# Substitutions in an antibody Fv designed against *Buchnera* 2Fe-2S ferredoxin

The target is the 2Fe-2S ferredoxin of *Buchnera aphidicola* subsp. *Acyrthosiphon pisum*, a small iron-sulfur electron carrier. Its site combines aromatic side chains, a pair of lysines, an acidic helix and a polar loop.

Target sequence: MPKVLFLPHKILLPKSIECEAQTGETILTVALRNNIKLEHACEQSCACSTCHCIIKKGFFSLSGWSEKEDDILDKAWGLQSESRLSCQAVIGKSDIEVEIPLYNLNYTVEY

Starting Fv: VH: QVQLVQSGAEVKKPGSSVKVSCKASGYTFDQHHLHWVRQAPGQGLEWMGIIDPYNDEEYYNQRFKGRVTITADESTSTAYMELSSLRSEDTAVYYCARLLGRAKPIFYWGQGTLVTVSS VL: DIVMTQTPLSLSVTPGQPASISCRSSQSPEESPSSMPPHWYLQKPGQSPQLLIYKNHKPASGVPDRFSGSGSGTDFTLKISRVEAEDVGVYYCMQWGQSLLTFGQGTKLEIK

Modelled complex:
Amino acid sequence: MPKVLFLPHKILLPKSIECEAQTGETILTVALRNNIKLEHACEQSCACSTCHCIIKKGFFSLSGWSEKEDDILDKAWGLQSESRLSCQAVIGKSDIEVEIPLYNLNYTVEY
Amino acid sequence: QVQLVQSGAEVKKPGSSVKVSCKASGYTFDQHHLHWVRQAPGQGLEWMGIIDPYNDEEYYNQRFKGRVTITADESTSTAYMELSSLRSEDTAVYYCARLLGRAKPIFYWGQGTLVTVSS
Amino acid sequence: DIVMTQTPLSLSVTPGQPASISCRSSQSPEESPSSMPPHWYLQKPGQSPQLLIYKNHKPASGVPDRFSGSGSGTDFTLKISRVEAEDVGVYYCMQWGQSLLTFGQGTKLEIK
């Protein structure tokens, strides 16, 4: 079973936590059931960037992204090549490491 | 300003290997993927692979899987592409390239490295 | 693996006349849900390829409105309503998903 390592986050997660996941789950689903209160203001409908996360390991093992996800992420603060929406990123067969951005707590700044 | 500076031209014999370097500057190297693309004389662009320099995770075009190795050295902000078992068909200009944004795929290109394979 | 097929591979156009370049994907978004609409690049002589149209219909910064993209499914078209001398070069469609980046073969545009 793939594992998801959530890296330390100043507000949400003082120490990293490794979670078991199943192929086919979203990163957000894994976070929420493990009591990691990741923002998801649009109820997982891919309509906002509050569930923005950065995949530090295993990026290429995740599901592909849609044009809709890309359009939303282009508005996210701190966008990187490894950025995904945790509500859209589907876990594959590999372990992943996930960083939660500090600026994604209901504040999205377009550049 | 983003710059990608590649190593110089090479002449190689069939069956040998070539390793092309790409030194990046003007951005945070480990936060952006780097692509390798080649262009044979008079031919179109051919994507070879991609690397995440943060952890050296890579993905290759299946045409080249087994012959191409892409690596990165974060300490020098330099990526490398090694192509083995060279054939005359591998004669091409090899580019490293970085996409500016994910949804707006503007490339920043290296200057290109001509690799000539001849007996 | 997705193949992008361009037609024609070469095009010779009188200045002021329209031009049309087709790009066909071997897979539709329904067959590969991570597929995105194609992007179009122009490689002018002696230059690196530059983004022209992204996500099938969105012009890149500074691109004249005589360039437009259309199509859906597996069939996409780049149109130039009036070809000008500076439009000479090789046009590529490109599709990029998570783990696959594929260029079309290129279409060389020349002026008669």

On the target, strand residues K56 and K57 lead into F59 and F60. The loop carrying G64 and W65 precedes the acidic helix of E67, D70, D71 and D74, and Q80, S81 and E82 lie in the polar loop. Binder residues are marked HC (heavy chain) or LC (light chain) and are numbered sequentially along each chain. The structures and outcomes described here are all computed predictions, and none has been measured.

## Trial 1: LC M36K/Q98V

LC M36K/Q98V underperforms the starting design in silico. Originally, LC M36 in CDR-L1 lies against target E67 and D70, while LC Q98 in CDR-L3 hydrogen-bonds to the backbone of target L62 and G64. The variant cannot be placed reliably on the target. Lysine might seem suited to the acidic helix, whereas valine cannot make glutamine's side-chain hydrogen bonds, but their effects are not separated here.

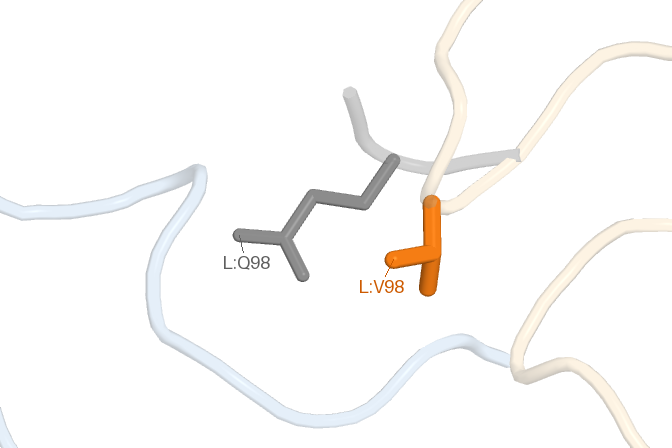
LC Q98V with the old binder laid onto the new pose, the old side chain gray and the new one orange; target residues, otherwise blue, are too distant to be drawn. In every panel, a dashed line is a polar contact in that particular model; the description keeps to bonds found in a majority of the models.

## Trial 2: HC A103K

With HC A103K, the Fv is far less likely to bind, by the model. HC A103 in CDR-H3 sits against target D70 and D74, and its backbone hydrogen-bonds to the latter. The variant has no dependable pose despite the complementary charge. A long, positive side chain may be hard to accommodate here with HC R102 beside it.

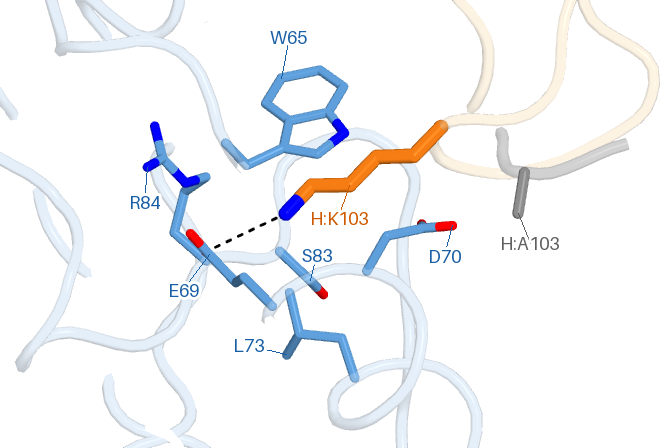
HC A103K near target W65, D70 and L73, with the old binder overlaid on the new pose.

## Trial 3: LC Q98L

LC Q98L underperforms in silico. Leucine is close to glutamine in size but lacks the amide that bonds to the backbone of target L62 and G64, and the resulting complex is uncertain. Together with the valine of trial 1, this suggests that the target backbone here prefers a polar partner.

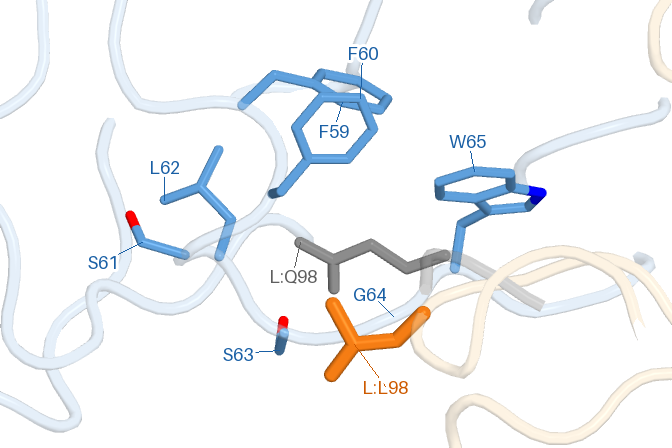
LC Q98L beside target residues F59 through W65.

## Trial 4: HC Y54K/R102G and LC G97T

Combining HC Y54K/R102G with LC G97T makes binding far less likely, by the model. In the running best, HC Y54 rests on target K56, and LC G97 grazes target W65. HC R102 lies against target W65, forms a salt bridge with target D70 and hydrogen-bonds to the backbone of target S83. Losing this arginine is a plausible cause, although the variant yields no trustworthy structure and the substitutions cannot be judged individually.

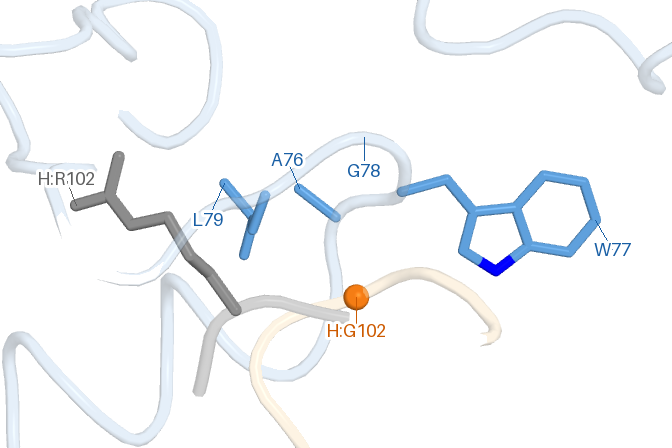
HC R102G with target A76, W77, G78 and L79, the old binder superposed on the new pose.

## Trial 5: HC R102G

HC R102G alone underperforms in silico by a wide margin. Glycine removes the side chain that reaches target W65, D70 and S83, and the model no longer settles on a pose. In the starting design, the arginine appears to anchor CDR-H3 despite the nearby positive charge of target R84. Its loss could be enough to account for trial 4.

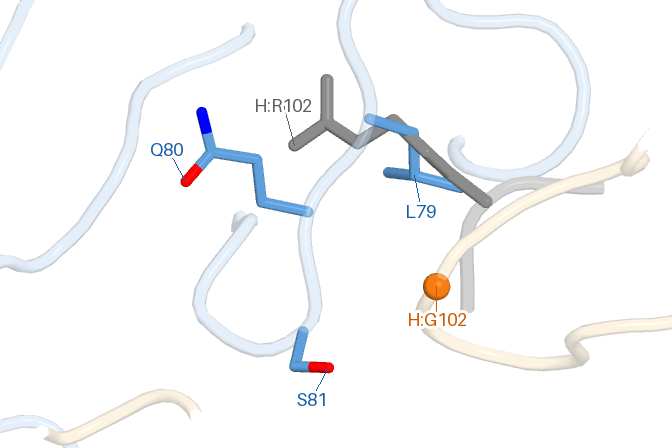
HC R102G with target L79, Q80 and S81, the old binder laid onto the new pose.

## Trial 6: HC Q31D/R102G/A103K

The HC Q31D/R102G/A103K variant is far less likely to bind, by the model. HC Q31 in CDR-H1 originally touches target Q80 and shares a backbone hydrogen bond with target S81. The new contacts are too uncertain to read. Moving the CDR-H3 positive charge along by one residue does not appear to replace the arginine in this combination.

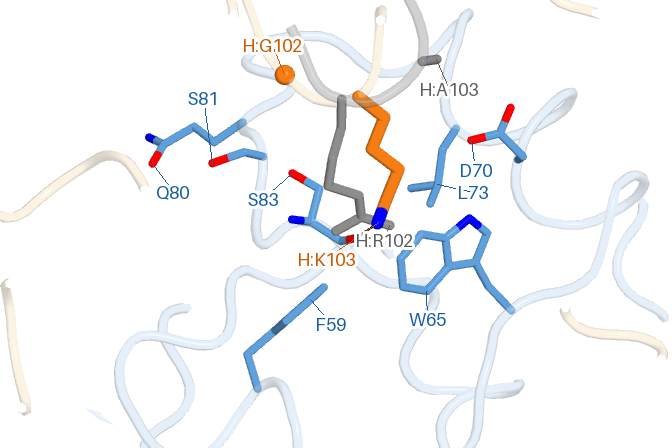
HC R102G/A103K near target W65, D70 and S81, with the old binder overlaid on the new pose.

## Trial 7: HC Q31D/R102G

HC Q31D/R102G performs about as well in silico as the starting design, which remains the running best. HC D31 keeps the glutamine's contacts, and the backbone of HC G102 hydrogen-bonds to target D70 and D74. HC H32 gains contact with target Q80 and S81, and HC L100 with target L79, while HC A103 loses its packing against the acidic helix.

Set against trial 5, HC Q31D offsets the missing arginine, although its own unchanged contacts do not explain how. Set against trial 6, the result shows that HC A103K is costly in this background.

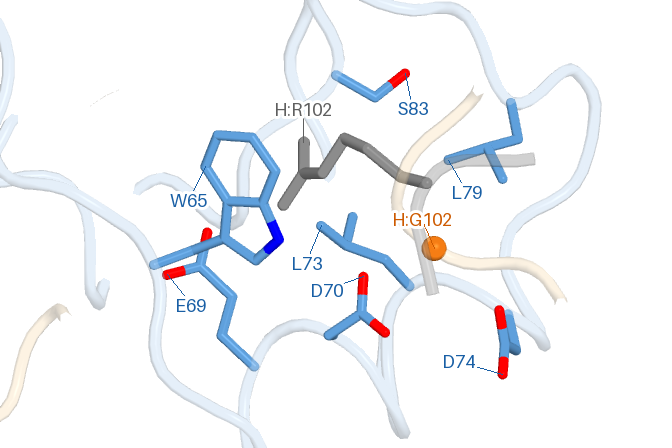
HC R102G among target W65, D70, D74 and L79.

## Trial 8: HC H33F and LC S34D

HC H33F with LC S34D outperforms the starting design in silico and becomes the running best. Like the histidine, HC F33 meets target F59, F60 and S81 and keeps a backbone hydrogen bond to that serine, but it also reaches target E82. LC D34 lies against target G64, as its predecessor does. A less polar ring plausibly suits the target's paired phenylalanines, but neither substitution is tested alone.

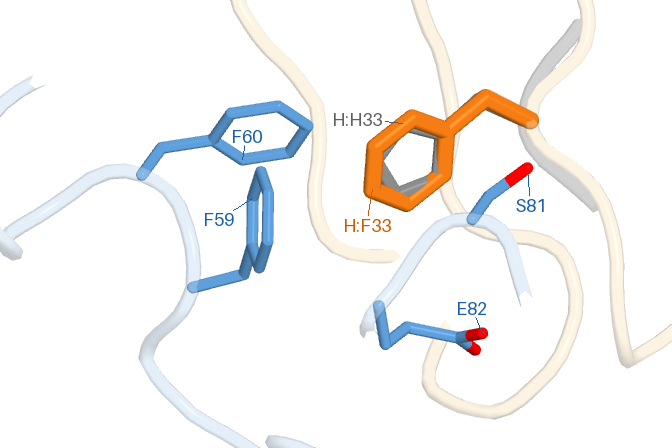
HC H33F with target F59, F60, S81 and E82.

## Trial 9: HC R102G/A103K

On the new running best, HC R102G/A103K leaves the modelled likelihood of binding about the same and is not kept. HC G102 only skims target L79, Q80 and S81. Where the alanine meets target D70 and D74, HC K103 instead lies along target W65 and L73 and hydrogen-bonds to the backbone of target S81 and S83. The lysine seems to take over part of the arginine's role, which may explain the even outcome.

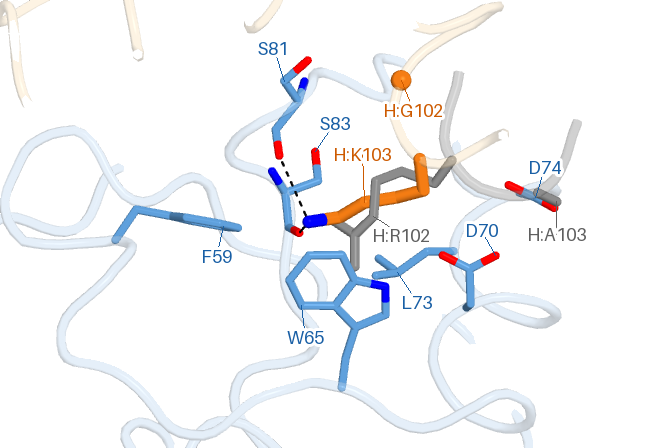
HC R102G/A103K with target W65, L73, S81 and S83, the old binder superposed on the new pose.

## Trial 10: HC R102G and LC P29F/P33D

HC R102G with LC P29F/P33D roughly matches the running best in silico and is not carried forward. The glycine retains only faint contact with target W65 and D70. LC P33 brushes target S66 beforehand, and neither new LC residue engages the target steadily. A hydrogen bond from HC H32 to target S81 and a salt bridge from LC K58 to target E67 appear, and these may compensate for the arginine.

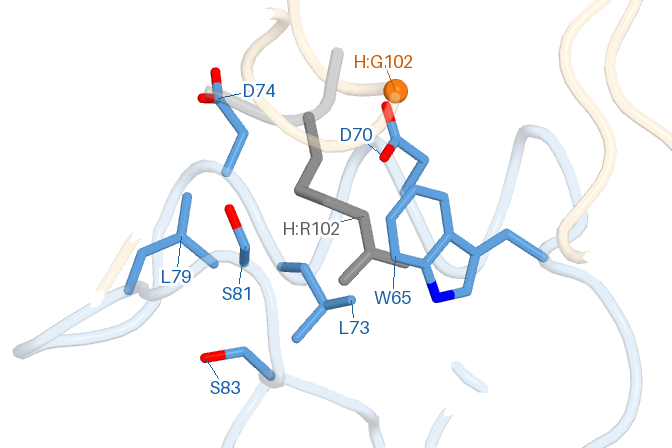
HC R102G with target W65, D70, L79 and S83.

## Trial 11: LC P29F

LC P29F alone makes no appreciable difference in silico, so the running best stands. Neither side chain has a stable target contact, but other parts of CDR-L1 adjust. The backbones of LC P33 and LC S35 gain hydrogen bonds to target S66 and E67, respectively, while LC P37 loses contact with target E67. These indirect changes seem to balance.

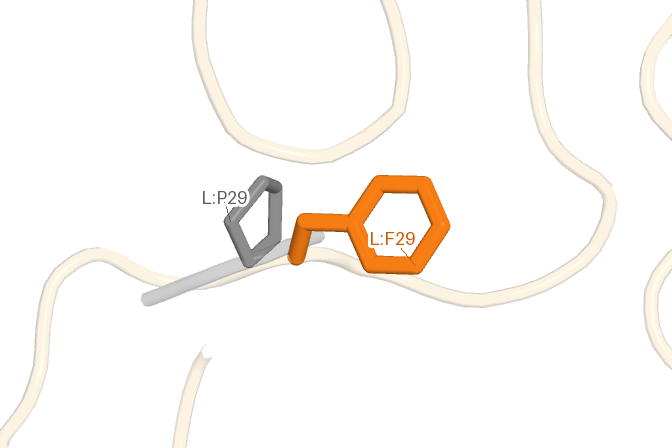
LC P29F, with no target residue near enough to be drawn.

## Trial 12: HC Y54W/E57Q

HC Y54W/E57Q strongly underperforms in silico. In the running best, these CDR-H2 residues face the target's lysine pair: HC Y54 rests on target K56, and HC E57 lies against target K57 and F60 while hydrogen-bonding to the backbone of target G58. The variant has no reliable placement. The bulk of tryptophan, the loss of a negative charge beside the lysines, or both could be responsible.

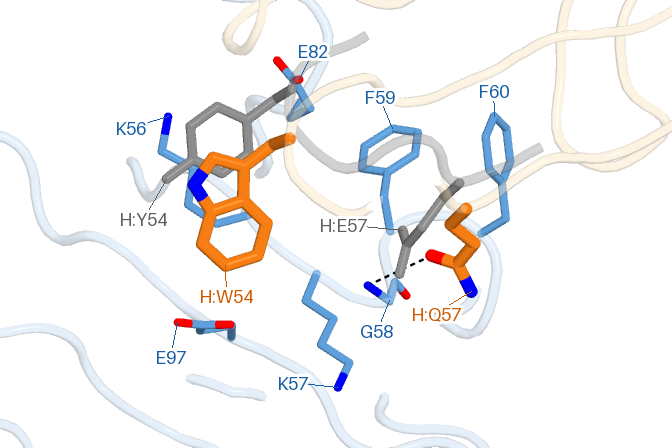
HC Y54W/E57Q with target K56, K57, G58 and F60.

## Trial 13: HC Q31D/R102G/A103K

Applied to the present running best, HC Q31D/R102G/A103K makes the Fv less likely to bind, by the model. HC K103 sits much as in trial 9, the HC G102 backbone bonds to target S81, and HC K104 gains a salt bridge with target D70. However, HC D31 only grazes the polar loop, HC F33 loses its backbone bond to target S81, and HC E57 comes away from target F60.

HC Q31D is the only difference from trial 9, so the substitution that helps in trial 7 is unfavorable here. Its effect appears to depend on the surrounding residues.

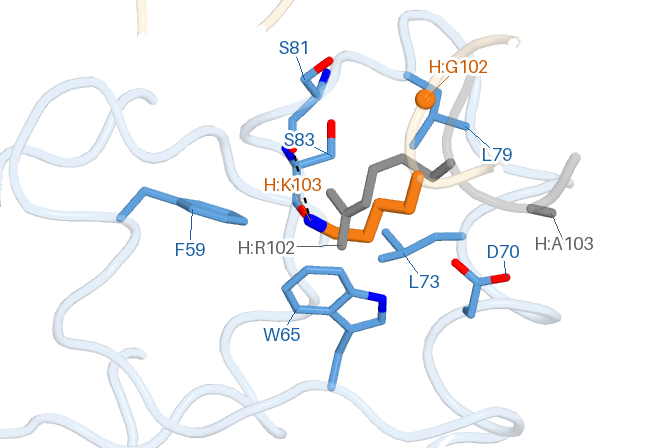
HC R102G/A103K near target F59, W65, L73 and S81, with the old binder laid onto the new pose.

## Trial 14: HC Y54K

HC Y54K outperforms the running best in silico by a large margin and is carried forward. Whereas tyrosine rests on target K56, the lysine hydrogen-bonds to target Q80 and forms a salt bridge with target E82. HC N55 takes up the packing against target K56, although HC Q31 and HC F33 lose their backbone bonds to target S81.

Target E82 lies close to the like-charged HC D52, so the lysine may both add an attraction and ease a repulsion. The same substitution is present in trial 4, where the loss of HC R102 probably masks any benefit.

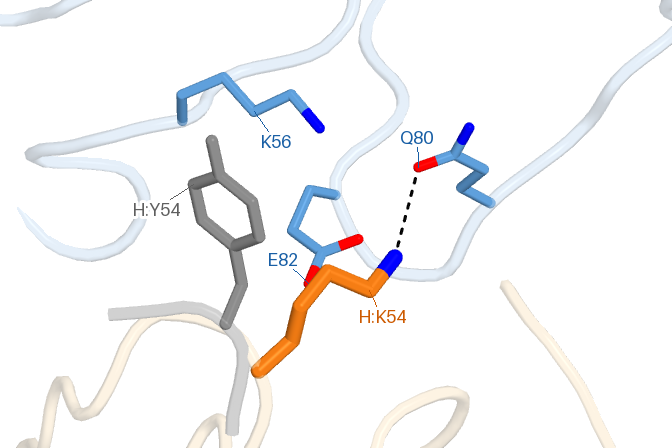
HC Y54K with target K56, Q80 and E82.

## Trial 15: HC L99P/R102G and LC P33D

With HC L99P/R102G and LC P33D, the design is more likely to bind, by the model, and becomes the running best. The arginine's side-chain contacts give way to a backbone hydrogen bond between HC G102 and target S81. HC A103 now meets target W65, and HC K104 supplies the salt bridge to target D70. HC position 99 and LC position 33 lack steady target contacts both before and after.

CDR-H3 thus keeps a positive charge at the acidic helix while shedding one near target R84, which may be the advantage. Proline could help by restraining the loop, but no single substitution can be credited.

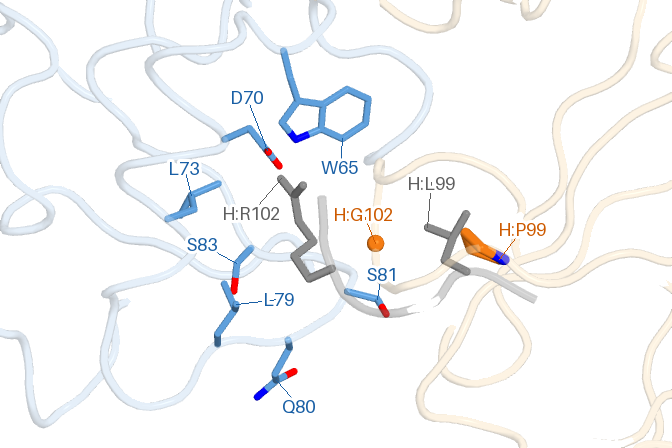
HC L99P/R102G with target W65, D70, S81 and S83.

## Trial 16: HC G101P

HC G101P is about level with the running best in silico and is not retained. Neither residue contacts the target consistently. HC N55 gains hydrogen bonds with target K56 and K57, and HC A103 reaches target D70. In exchange, HC K54 loses its packing against target E82 and HC G102 its bond to target S81. The loop apparently tolerates a stiffer residue without net benefit.

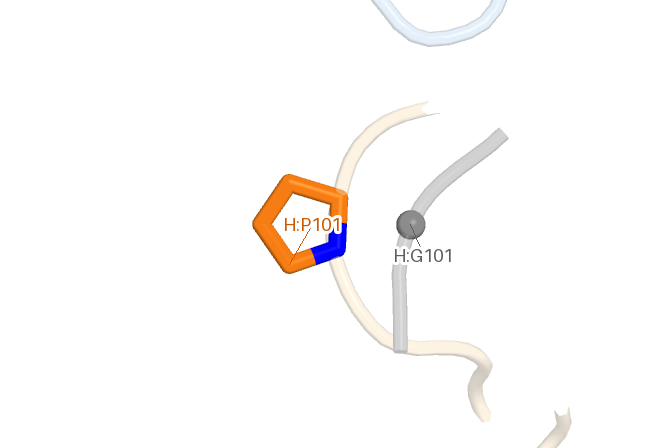
HC G101P, with no target residue within drawing distance.

## Trial 17: LC D34G

By the model, LC D34G is about as likely to bind as the running best, which stays unchanged. Aspartate and glycine both make only glancing contact with target W65, S66 and E67. HC A103 and LC M36 lose their packing against target W65 at no evident cost. The aspartate seems dispensable at this stage, though that does not settle its role in trial 8.

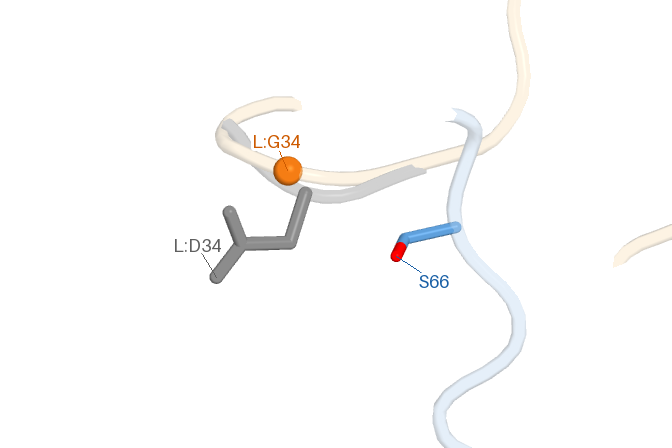
LC D34G beside target S66.

## Trial 18: HC D52K

HC D52K underperforms severely in silico and is not kept. The aspartate lies against target F60 and the like-charged target E82. Lysine forms a salt bridge with that glutamate and engages target K56, but the pose shifts. HC K54 loses its hydrogen bond to target Q80 and its packing against target E82, while HC Q31 and HC H32 gain contact with target Q80.

The neighboring lysines may compete for the same carboxylate. Reversing an apparently unfavorable charge can therefore disturb an arrangement that already accommodates it.

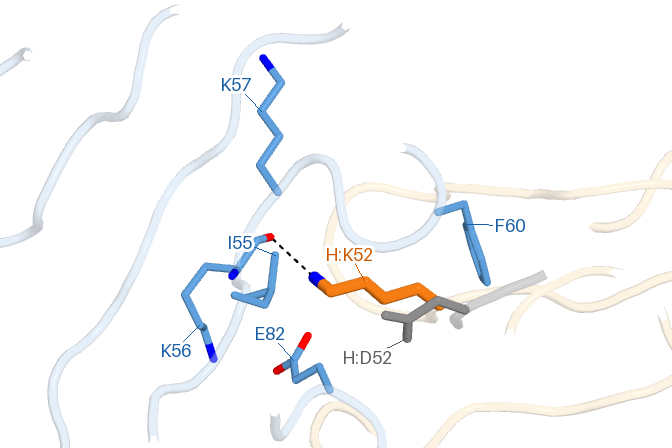
HC D52K with target K56, F60 and E82.

## The resulting design

The overall best is the design from trial 15, which carries HC H33F/Y54K/L99P/R102G and LC P33D/S34D. It far outperforms the starting design in silico, and its interface is predicted with confidence.

Final Fv: VH: QVQLVQSGAEVKKPGSSVKVSCKASGYTFDQHFLHWVRQAPGQGLEWMGIIDPKNDEEYYNQRFKGRVTITADESTSTAYMELSSLRSEDTAVYYCARPLGGAKPIFYWGQGTLVTVSS VL: DIVMTQTPLSLSVTPGQPASISCRSSQSPEESDDSMPPHWYLQKPGQSPQLLIYKNHKPASGVPDRFSGSGSGTDFTLKISRVEAEDVGVYYCMQWGQSLLTFGQGTKLEIK

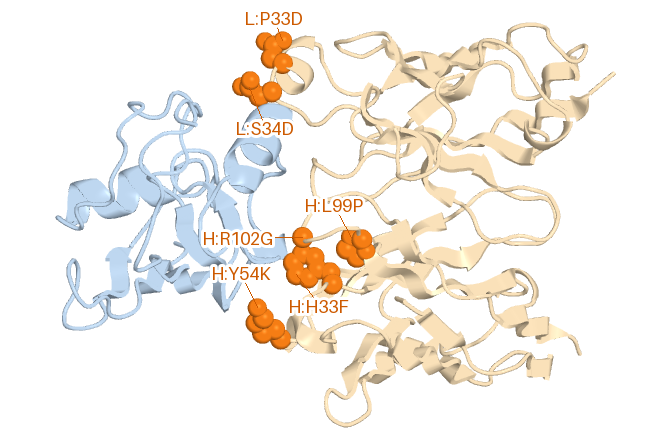
The whole final complex, with the target pale blue, the binder pale orange and the side chains that differ from the start as orange spheres.

## What the target wants from a binder

Around target F59 and F60, the predictions favor aromatic and hydrophobic side chains, supplied by HC F33, I50 and Y59. The clearest single gain comes from lysine at HC 54, which reaches target Q80 and E82. It is favored alongside the acidic HC D52 and E57, the latter lying against target K57.

At the acidic helix, the predictions favor well-placed positive charges. HC K104 pairs with target D70 and D74, LC K55 with target D70 and D71, and LC K58 with target D71. The nonpolar HC A103 and LC M36 cover target W65, and LC 98 fares better as a polar glutamine than as leucine.

The predictions argue against a second lysine at HC 52, the HC Y54W/E57Q pair, and lysine at HC 103, which appears in no improved design. Glycine at HC 102 is very unfavorable alone in the starting design and is accepted only with other substitutions, in models where new contacts appear to make up for the arginine.